The target is a MoaD/ThiS family protein from an Elusimicrobiota bacterium, and the binder is a nanobody, numbered sequentially along its chain.

Target sequence: MPQVLVKLYTTLRHRFNKSQLWIEARDADELVLRVVEAGGPGMAQVLLGEDGVVRNEFLLTLDSEILDRKALKKVQLKEGNVLHIFPPISGG

Starting nanobody: QVQLVESGGGLVQAGGSLRLSCAASGFTSSIELMAWYRQAPGKEREWVAAITVKKGSTKYADSVKGRFTISRDNAKNTVYLQMNSLKPEDTAVYYCYVVSDDGYWGQGTQVTVSA

Computed backbone of the complex, before any changes:
Amino acid sequence: MPQVLVKLYTTLRHRFNKSQLWIEARDADELVLRVVEAGGPGMAQVLLGEDGVVRNEFLLTLDSEILDRKALKKVQLKEGNVLHIFPPISGG
Amino acid sequence: QVQLVESGGGLVQAGGSLRLSCAASGFTSSIELMAWYRQAPGKEREWVAAITVKKGSTKYADSVKGRFTISRDNAKNTVYLQMNSLKPEDTAVYYCYVVSDDGYWGQGTQVTVSA
């Protein structure tokens, strides 16, 4: 199973008290779900909408490609990929 | 030290165009992504457009698709936002956001679109 570095910013960095996570996943949809699991109670409401899709205010990139948040299952991962989860609205 | 300098804002009539620029300097780590956000009076800051540096992948908020174009100049570490067919609802302070080892915000530039 590919191990992917997930880089976190602002609100997510605060919730995890980490700037990055190492996550094993085969596709980007599975990866997002494992990030939700790692974040504990309430993380699904932070990152996902009611439809289970990443909220529109987040940007996701994989190795410098911006992902379509509605098509994450089509994004296959490989060892050494770096995924960034960029913040929603700035808190300041 | 890191500096982000936005320019290009101003007053324009509905249907008009503006081009915003954001010059990034002082970065010691590679820049990964450059983006524009905006904040209208009484509203939360919202994402507008983004471009990745290495591959040039772009994405736009639905409210600006087809009207705004993000681009960048690799040689100058400068990101642009071409704003066409402006509407009064585009009135906001526009902020540059640049990601390297961390995320950095510019101080903002005012765009005002009169009816």
């Amino acid at each position: 199973m590919p191990q992917v570095l997930v880089k976190l910013y602002t609100t997510l960095r605060h919730r995890f008290n980490k700037s990055q996570l190492w996550i094993e996943a085969r596709d980007a949809d599975e990866l997002v779900l494992r990030v939700v699991e790692a974040g504990g109670p309430g993380m699904a409401q932070v990152l996902l909408g009611e439809d289970g899709v990443v909220r529109n205010e987040f940007l996701l990139t994989l190795d410098s490609e911006i992902l379509d948040r509605k098509a994450l299952k089509k994004v296959q991962l490989k060892e050494g990929n770096v995924l960034h989860i960029f913040p929603p609205i700035s808190g300041g | 030290q890191v500096q982000l300098v936005e320019s290009g804002g101003g007053l324009v009539q509905a249907g008009g165009s503006l081009r915003l620029s954001c010059a990034a300097s002082g970065f010691t780590s590679s820049i990964e992504l450059m983006a524009w956000y905006r904040q209208a009076p009484g509203k939360e800051r919202e994402w507008v457009a983004a471009i990745t540096v290495k591959k040039g992948s772009t994405k736009y908020a639905d409210s600006v698709k087809g009207r705004f174009t993000i681009s960048r100049d690799n040689a100058k570490n400068t990101v642009y936002l071409q704003m066409n067919s402006l509407k009064p609802e585009d009135t906001a302070v526009y902020y540059c956001y640049v990601v390297s080892d961390d995320g950095y915000w510019g101080q903002g530039t005012q765009v005002t679109v009169s009816a």

The site on the target spans strand residues Leu59, Thr61 and Phe86, a loop carrying Ser64, Glu65 and Ile66, a patch formed by Tyr9, Thr10 and Arg13, and the tail around Ile89. All structures and outcomes here are computed and may not match real binding. Each design makes replacements in the nanobody and is compared with the reference, the best design up to that point.

## Design 1: CDR2 and CDR3

The replacements are Lys54→Arg/Thr58→Val/Tyr97→Arg/Asp101→Gln. Lys54's backbone hydrogen-bonds to target Ser64, while the other three only graze the target. With this set, predicted association seems to hold, and the starting nanobody remains the reference. Arg54 and Gln101 add hydrogen bonds to target Asp63 and Arg13, but Val58 and Arg97 stay peripheral. Extra polar contacts need not pay, perhaps because water already satisfies those groups.

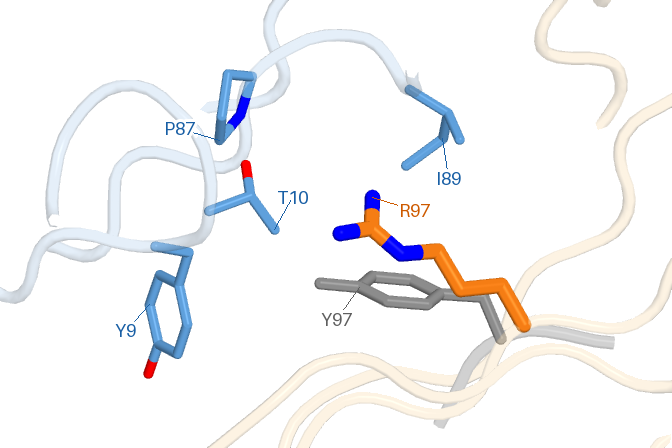
Tyr97→Arg near target Tyr9, Thr10, Pro87 and Ile89, with the old side chain gray, the new one orange and target residues blue. These views use one predicted model apiece and draw its polar contacts as dashes; the text goes by what most predictions agree on, which may be fewer bonds.

## Design 2: position 59

Lys59→Gly removes a CDR2 side chain lying against target Ile66. It strengthens predicted binding and becomes the reference. Gly59 hardly reaches Ile66, but binder Leu33 and Ala50 now pack on target Leu59, and binder Asp62 forms a salt bridge with target Lys70. Losing the long, charged side chain probably lets the surrounding surface settle closer.

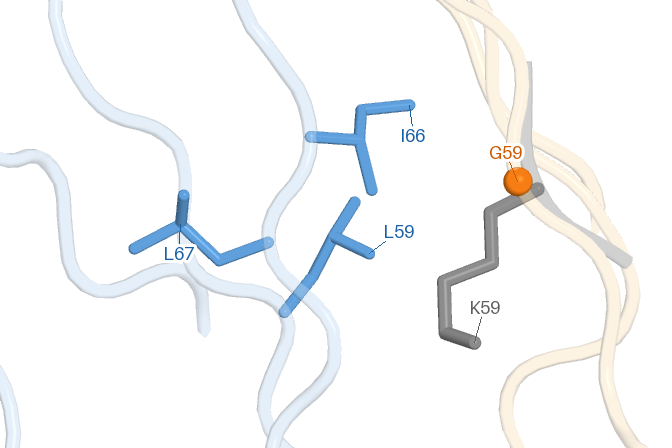
Lys59→Gly beside target Leu59, Ile66 and Leu67.

## Design 3: position 97

Tyr97→Met replaces a CDR3 ring that brushes target Tyr9, Thr10, Phe86 and Pro87. Here's my read on the prediction: probably no real difference, so the reference stays. Met97 makes no steady contact, suggesting that the ring contributes little here.

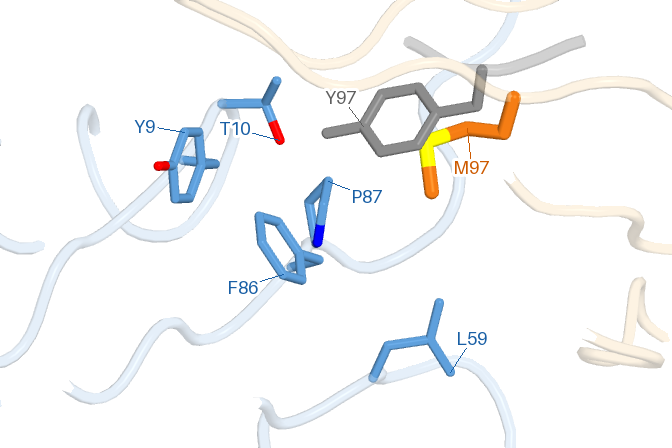
Tyr97→Met with target Tyr9, Thr10, Phe86 and Pro87.

## Design 4: position 99

Val99→Pro changes a CDR3 residue packed against target Tyr9 and Phe86. In this binder, it has no clear effect on predicted binding and is not kept. Pro99 retains only Phe86. Binder Glu32 gains a hydrogen bond to target Thr61, and Tyr97 and Trp105 reach target Ile89, but the salt bridges from Asp62 and Asp102 go. Gains and losses appear to cancel.

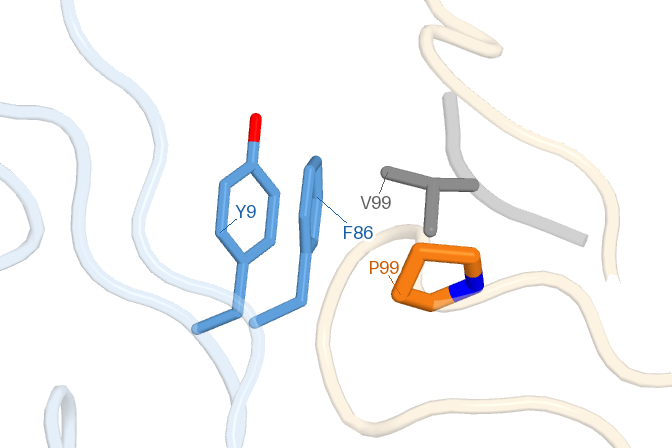
Val99→Pro facing target Tyr9 and Phe86.

## Design 5: position 58

Thr58→Ile alters a CDR2 residue at the fringe of target Ile66. With it, modelled association seems unchanged, and the reference stands. Ile58 is just as marginal, so its hydrophobic bulk presumably has little to bury against. Binder Trp105 picks up target Ile89 without evident benefit.

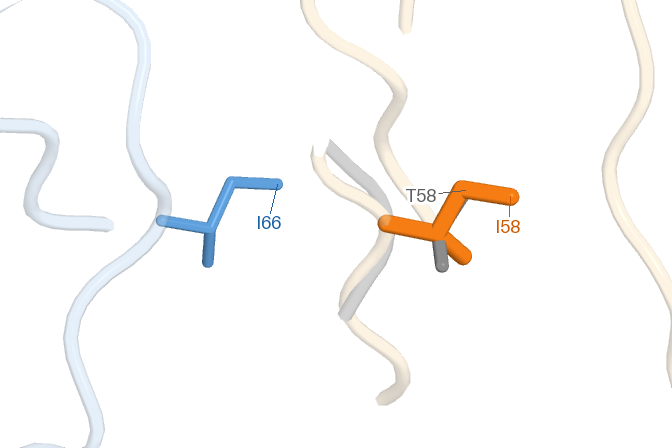
Thr58→Ile near target Ile66.

## Design 6: position 101

Asp101→Val changes a CDR3 residue whose backbone hydrogen-bonds to target Arg13. It leaves predicted binding about the same and is not carried forward. Val101 makes the same bond, which likely explains the tolerance: a main-chain contact doesn't need the acidic side chain.

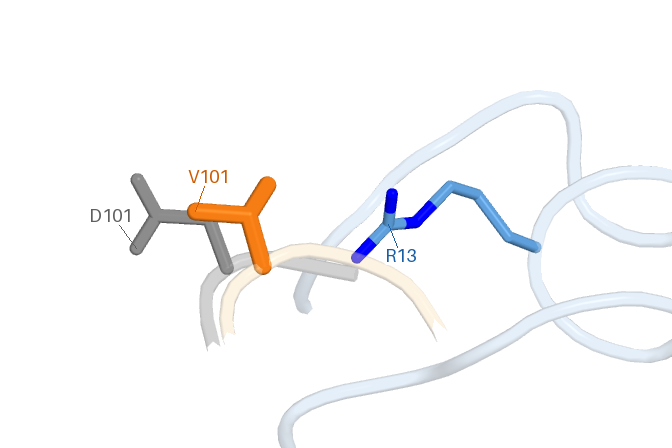
Asp101→Val next to target Arg13.

## Design 7: position 55

Lys55→Gly removes a CDR2 side chain that packs on target Ser64 and Glu65 and hydrogen-bonds to the Asp63 backbone. My read from the model: probably a loss in affinity, so the reference stays. Gly55 has no steady contact, losing even the backbone bond to Ser64, and binder Thr52 also loses a bond to Ser64. Lysine suits this acidic loop and probably steadies its own neighbors too.

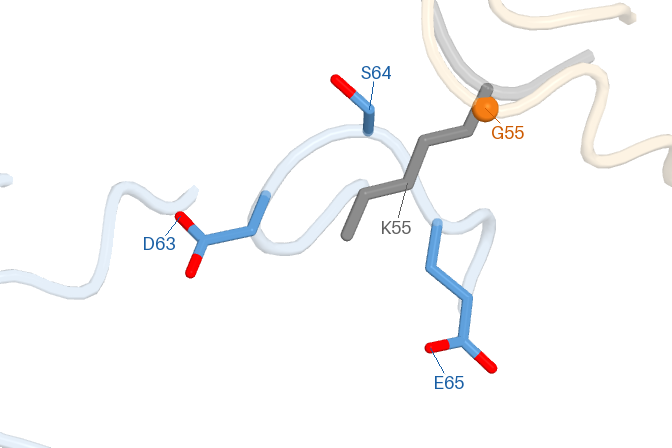
Lys55→Gly opposite target Asp63, Ser64 and Glu65.

## Design 8: positions 59 and 103

Gly59→Ile/Gly103→Ile adds side chains where the binder only skims target Ile66 and Tyr9, respectively. Introduced together, they improve predicted binding, giving a new reference. Ile59 packs on Ile66, and Ile103 on Tyr9 and Thr10. Binder Tyr97 bonds to the target Pro87 backbone and Trp105 meets target Ile89, although the contacts gained in design 2 disappear. Added hydrophobic burial is a plausible reason, but neither replacement is tested alone.

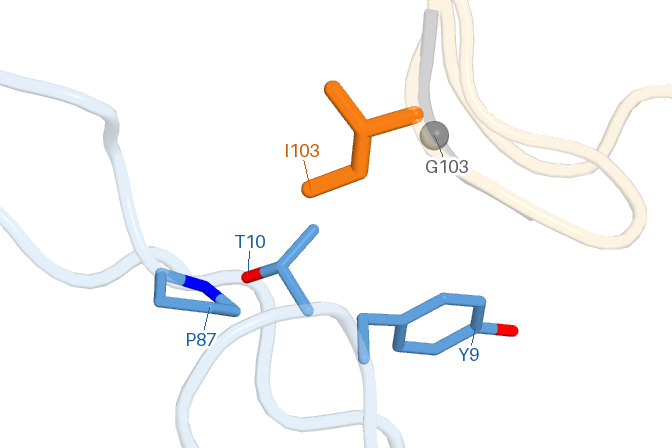
Gly103→Ile with target Tyr9, Thr10 and Pro87.

## Design 9: positions 32 and 51

In Glu32→Arg/Ile51→Val, the CDR1 glutamate rests on target His84 and the CDR2 isoleucine grazes target Ile66. With this pair, predicted association deteriorates sharply, and it is dropped. Both new residues keep those contacts. Binder Tyr37 and Ala50 gain target Leu59, while Lys55 stops packing on target Asp63. The charge reversal is a suspect, but the contacts don't explain so large a loss.

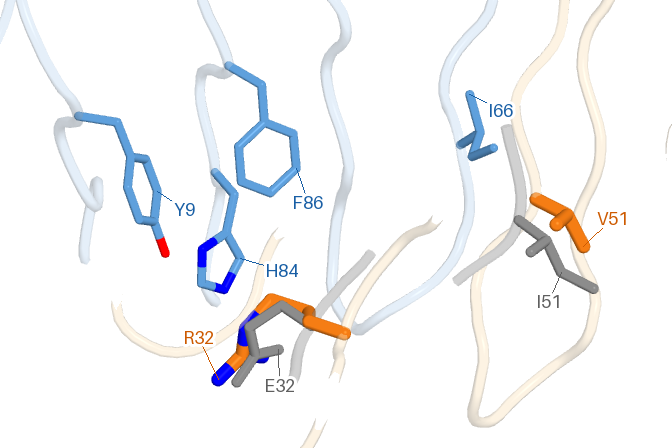
Glu32→Arg/Ile51→Val with target Tyr9, Ile66, His84 and Phe86.

## Design 10: position 57

Ser57→Val replaces a CDR2 serine that sits against target Glu65 and Ile66 and hydrogen-bonds to the Ile66 backbone. It greatly weakens predicted binding, so the reference stays. The model finds no convincing placement for this nanobody. The spot probably needs a small polar group, and valine is branched and has no hydroxyl.

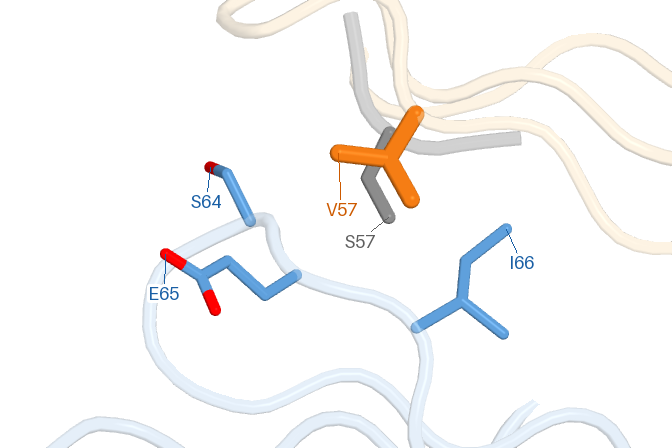
Ser57→Val at target Ser64, Glu65 and Ile66.

## Design 11: positions 58, 97 and 99

Thr58→Ile/Tyr97→Met/Val99→Pro combines three earlier replacements. In the reference, Thr58 skims target Ile66, Tyr97 bonds to the target Pro87 backbone, and Val99 covers target Tyr9 and Phe86. Here's my read on the prediction: probably a gain in affinity, making this the reference.

Ile58 stays marginal, Met97 has no steady partner and Pro99 keeps Phe86. Binder Glu32 gains target Thr61 and Phe86, and Lys54's backbone bonds to target Ser64. Each replacement was neutral alone, so the benefit may come from their combination or from the new background with Ile59 and Ile103.

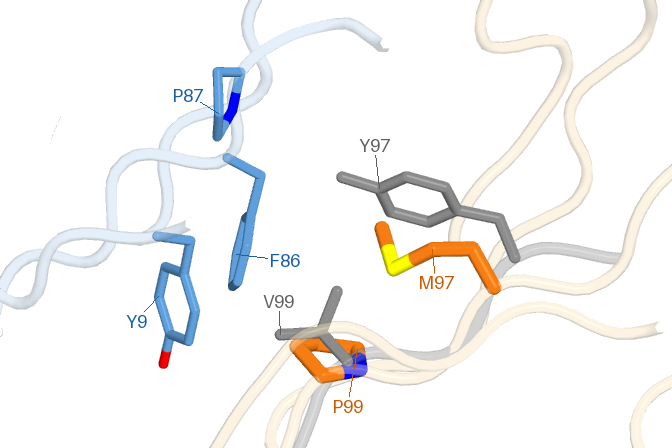
Val99→Pro/Tyr97→Met near target Tyr9, Phe86 and Pro87.

## Design 12: all three CDRs

Next is Ser29→Phe/Ser30→Pro/Ile59→Gly/Asp102→Asn. Neither serine has a steady contact, Ile59 packs on target Ile66, and Asp102 brushes target Thr10. Introduced into this binder, the set improves predicted binding and becomes the reference.

Phe29 and Pro30 stay off the interface, Gly59 hardly touches Ile66, and Asn102 grazes target Arg13. Framework Glu44 now packs along target Pro88, Ile89 and Ser90, while binder Glu32 leaves target Thr61, His84 and Phe86. The gain looks indirect. Gly59 echoes design 2, but can't be given the credit on its own.

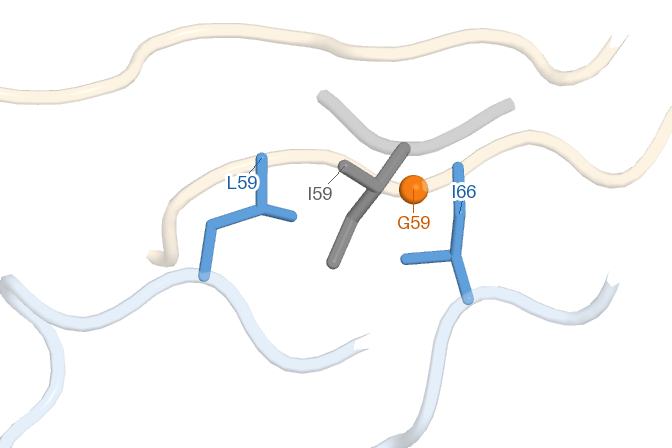
Ile59→Gly beside target Leu59 and Ile66.

## Design 13: positions 33, 50 and 51

Leu33→Phe/Ala50→Asp/Ile51→Gly changes residues that respectively pack on target Thr61 and Phe86, pack on target Leu59, and skim target Ile66. With these, predicted association deteriorates badly, and the reference stands. No reliable complex emerges. Aspartate against a leucine could bury a charge, phenylalanine could crowd the strands, and glycine could loosen CDR2, but their shares can't be separated.

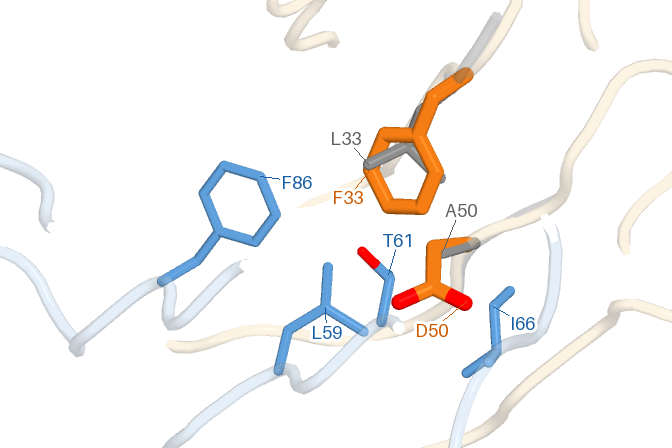
Leu33→Phe/Ala50→Asp laid onto the earlier design's pose, with target Leu59, Thr61, Ile66 and Phe86.

## Design 14: along CDR2

The replacements are Ala50→Tyr/Ile51→Thr/Ser57→Lys/Ile58→Leu. Ala50 meets target Leu59, Ser57 hydrogen-bonds to target Glu65 and the Ile66 backbone, and both isoleucines graze Ile66. The set severely weakens predicted binding and is dropped. Again the model cannot place the binder with confidence. Large side chains at the close-fitting positions 50 and 57 are the likeliest trouble.

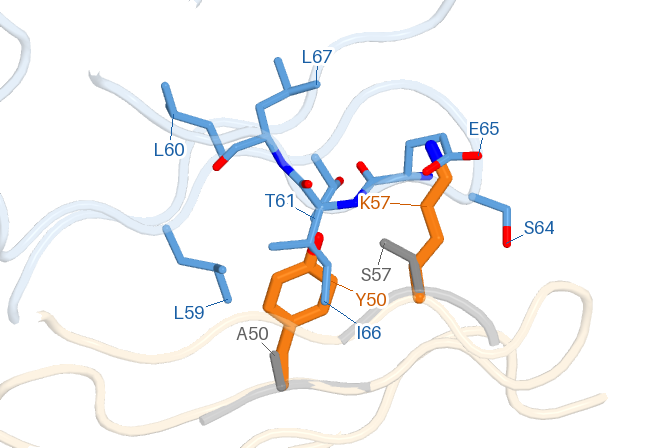
Ser57→Lys/Ala50→Tyr laid onto the earlier design's pose, with target Leu59, Thr61, Glu65 and Ile66.

## Design 15: positions 57 and 103

Ser57→Gly/Ile103→Lys replaces the serine bonded to target Glu65 and Ile66 and the isoleucine lying on target Tyr9. My read from the model: probably a large loss in affinity, so the reference stays. The nanobody shifts. Gly57 only brushes target Ser64 and Ile66, Lys103 bonds to the target Pro87 backbone, and binder Glu44 leaves the tail. Either change could be responsible, though the result fits position 57 needing its hydroxyl as well as its small size.

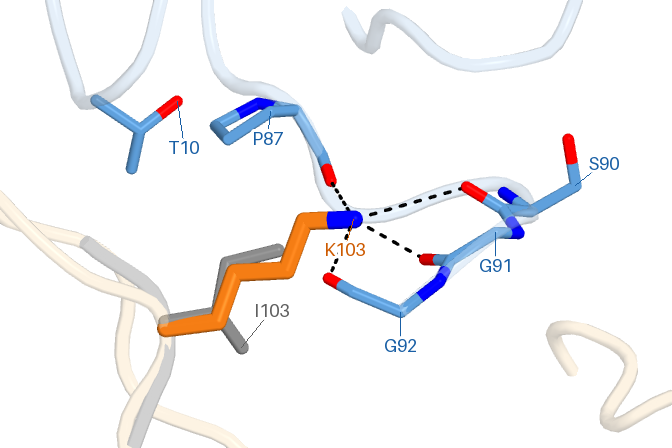
Ile103→Lys, with the old binder laid onto the new pose, near target Thr10, Pro87 and Ser90.

## Design 16: positions 33, 58, 101 and 103

In Leu33→Phe/Ile58→Gln/Asp101→Pro/Ile103→Arg, the old residues respectively pack on target Thr61 and Phe86, graze Ile66, bond through the backbone to Arg13, and pack on Tyr9. In this binder, the set strongly impairs predicted binding and is not kept.

Phe33 meets target Leu59 and Phe86, Gln58 stays peripheral, and Pro101 touches Arg13 without the hydrogen bond. Arg103 trades Tyr9 for target Pro87 and Ile89. Binder Glu32 regains its earlier contacts while Glu44 loses the tail. As in design 15, a positive residue at 103 accompanies lost packing on Tyr9, but it isn't isolated as the cause.

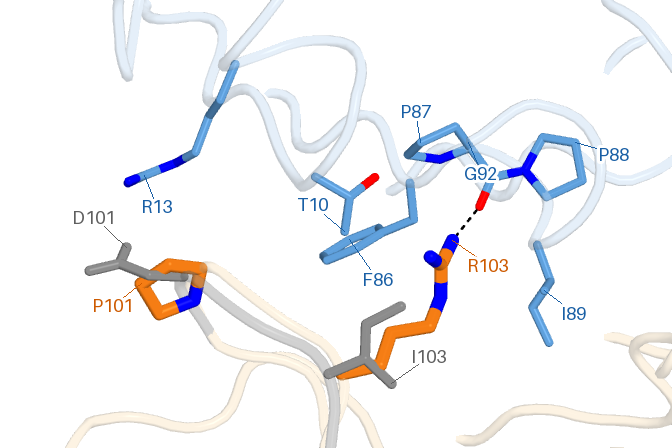
Ile103→Arg/Asp101→Pro, with the old binder laid onto the new pose, near target Arg13, Pro87 and Ile89.

## The overall result

Design 12 is the best, with a confidently modelled interface and far better predicted binding than the start. It carries Ser29→Phe/Ser30→Pro/Thr58→Ile/Lys59→Gly/Tyr97→Met/Val99→Pro/Asp102→Asn/Gly103→Ile.

Final sequence: QVQLVESGGGLVQAGGSLRLSCAASGFTFPIELMAWYRQAPGKEREWVAAITVKKGSIGYADSVKGRFTISRDNAKNTVYLQMNSLKPEDTAVYYCMVPSDNIYWGQGTQVTVSA

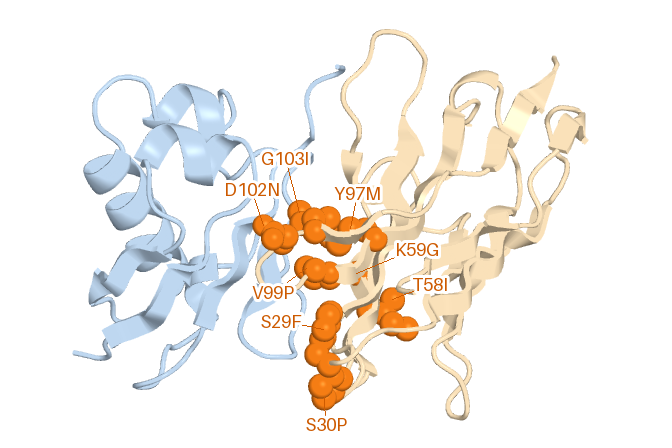
The final complex, with the target pale blue, the binder pale orange and side chains that differ from the start as orange spheres.

Against the target's Ser64–Ile66 loop, the predictions favor a polar CDR2, with Thr52 and Ser57 supplying hydrogen bonds and Lys55 pairing with target Glu65. Glycine is preferred over lysine at binder position 59, leaving Asp62 to pair with target Arg69 and Lys70.

Elsewhere they favor hydrophobic side chains of fitting size: binder Trp47 and Ala50 on target Leu59, binder Leu33, Met97 and Pro99 on target Phe86, and binder Ile103 on target Tyr9. Framework Glu44, Arg45 and Trp105 hold the tail around target Ile89. Binder positions 58 and 101 tolerate some variation, with 101 bonding through its backbone.

The clearest things to avoid are losing Ser57 or Lys55. On evidence from combined replacements only, the predictions also disfavor bulk or charge at binder position 50, phenylalanine at 33, changes at 51, and positive charge at 32 or 103.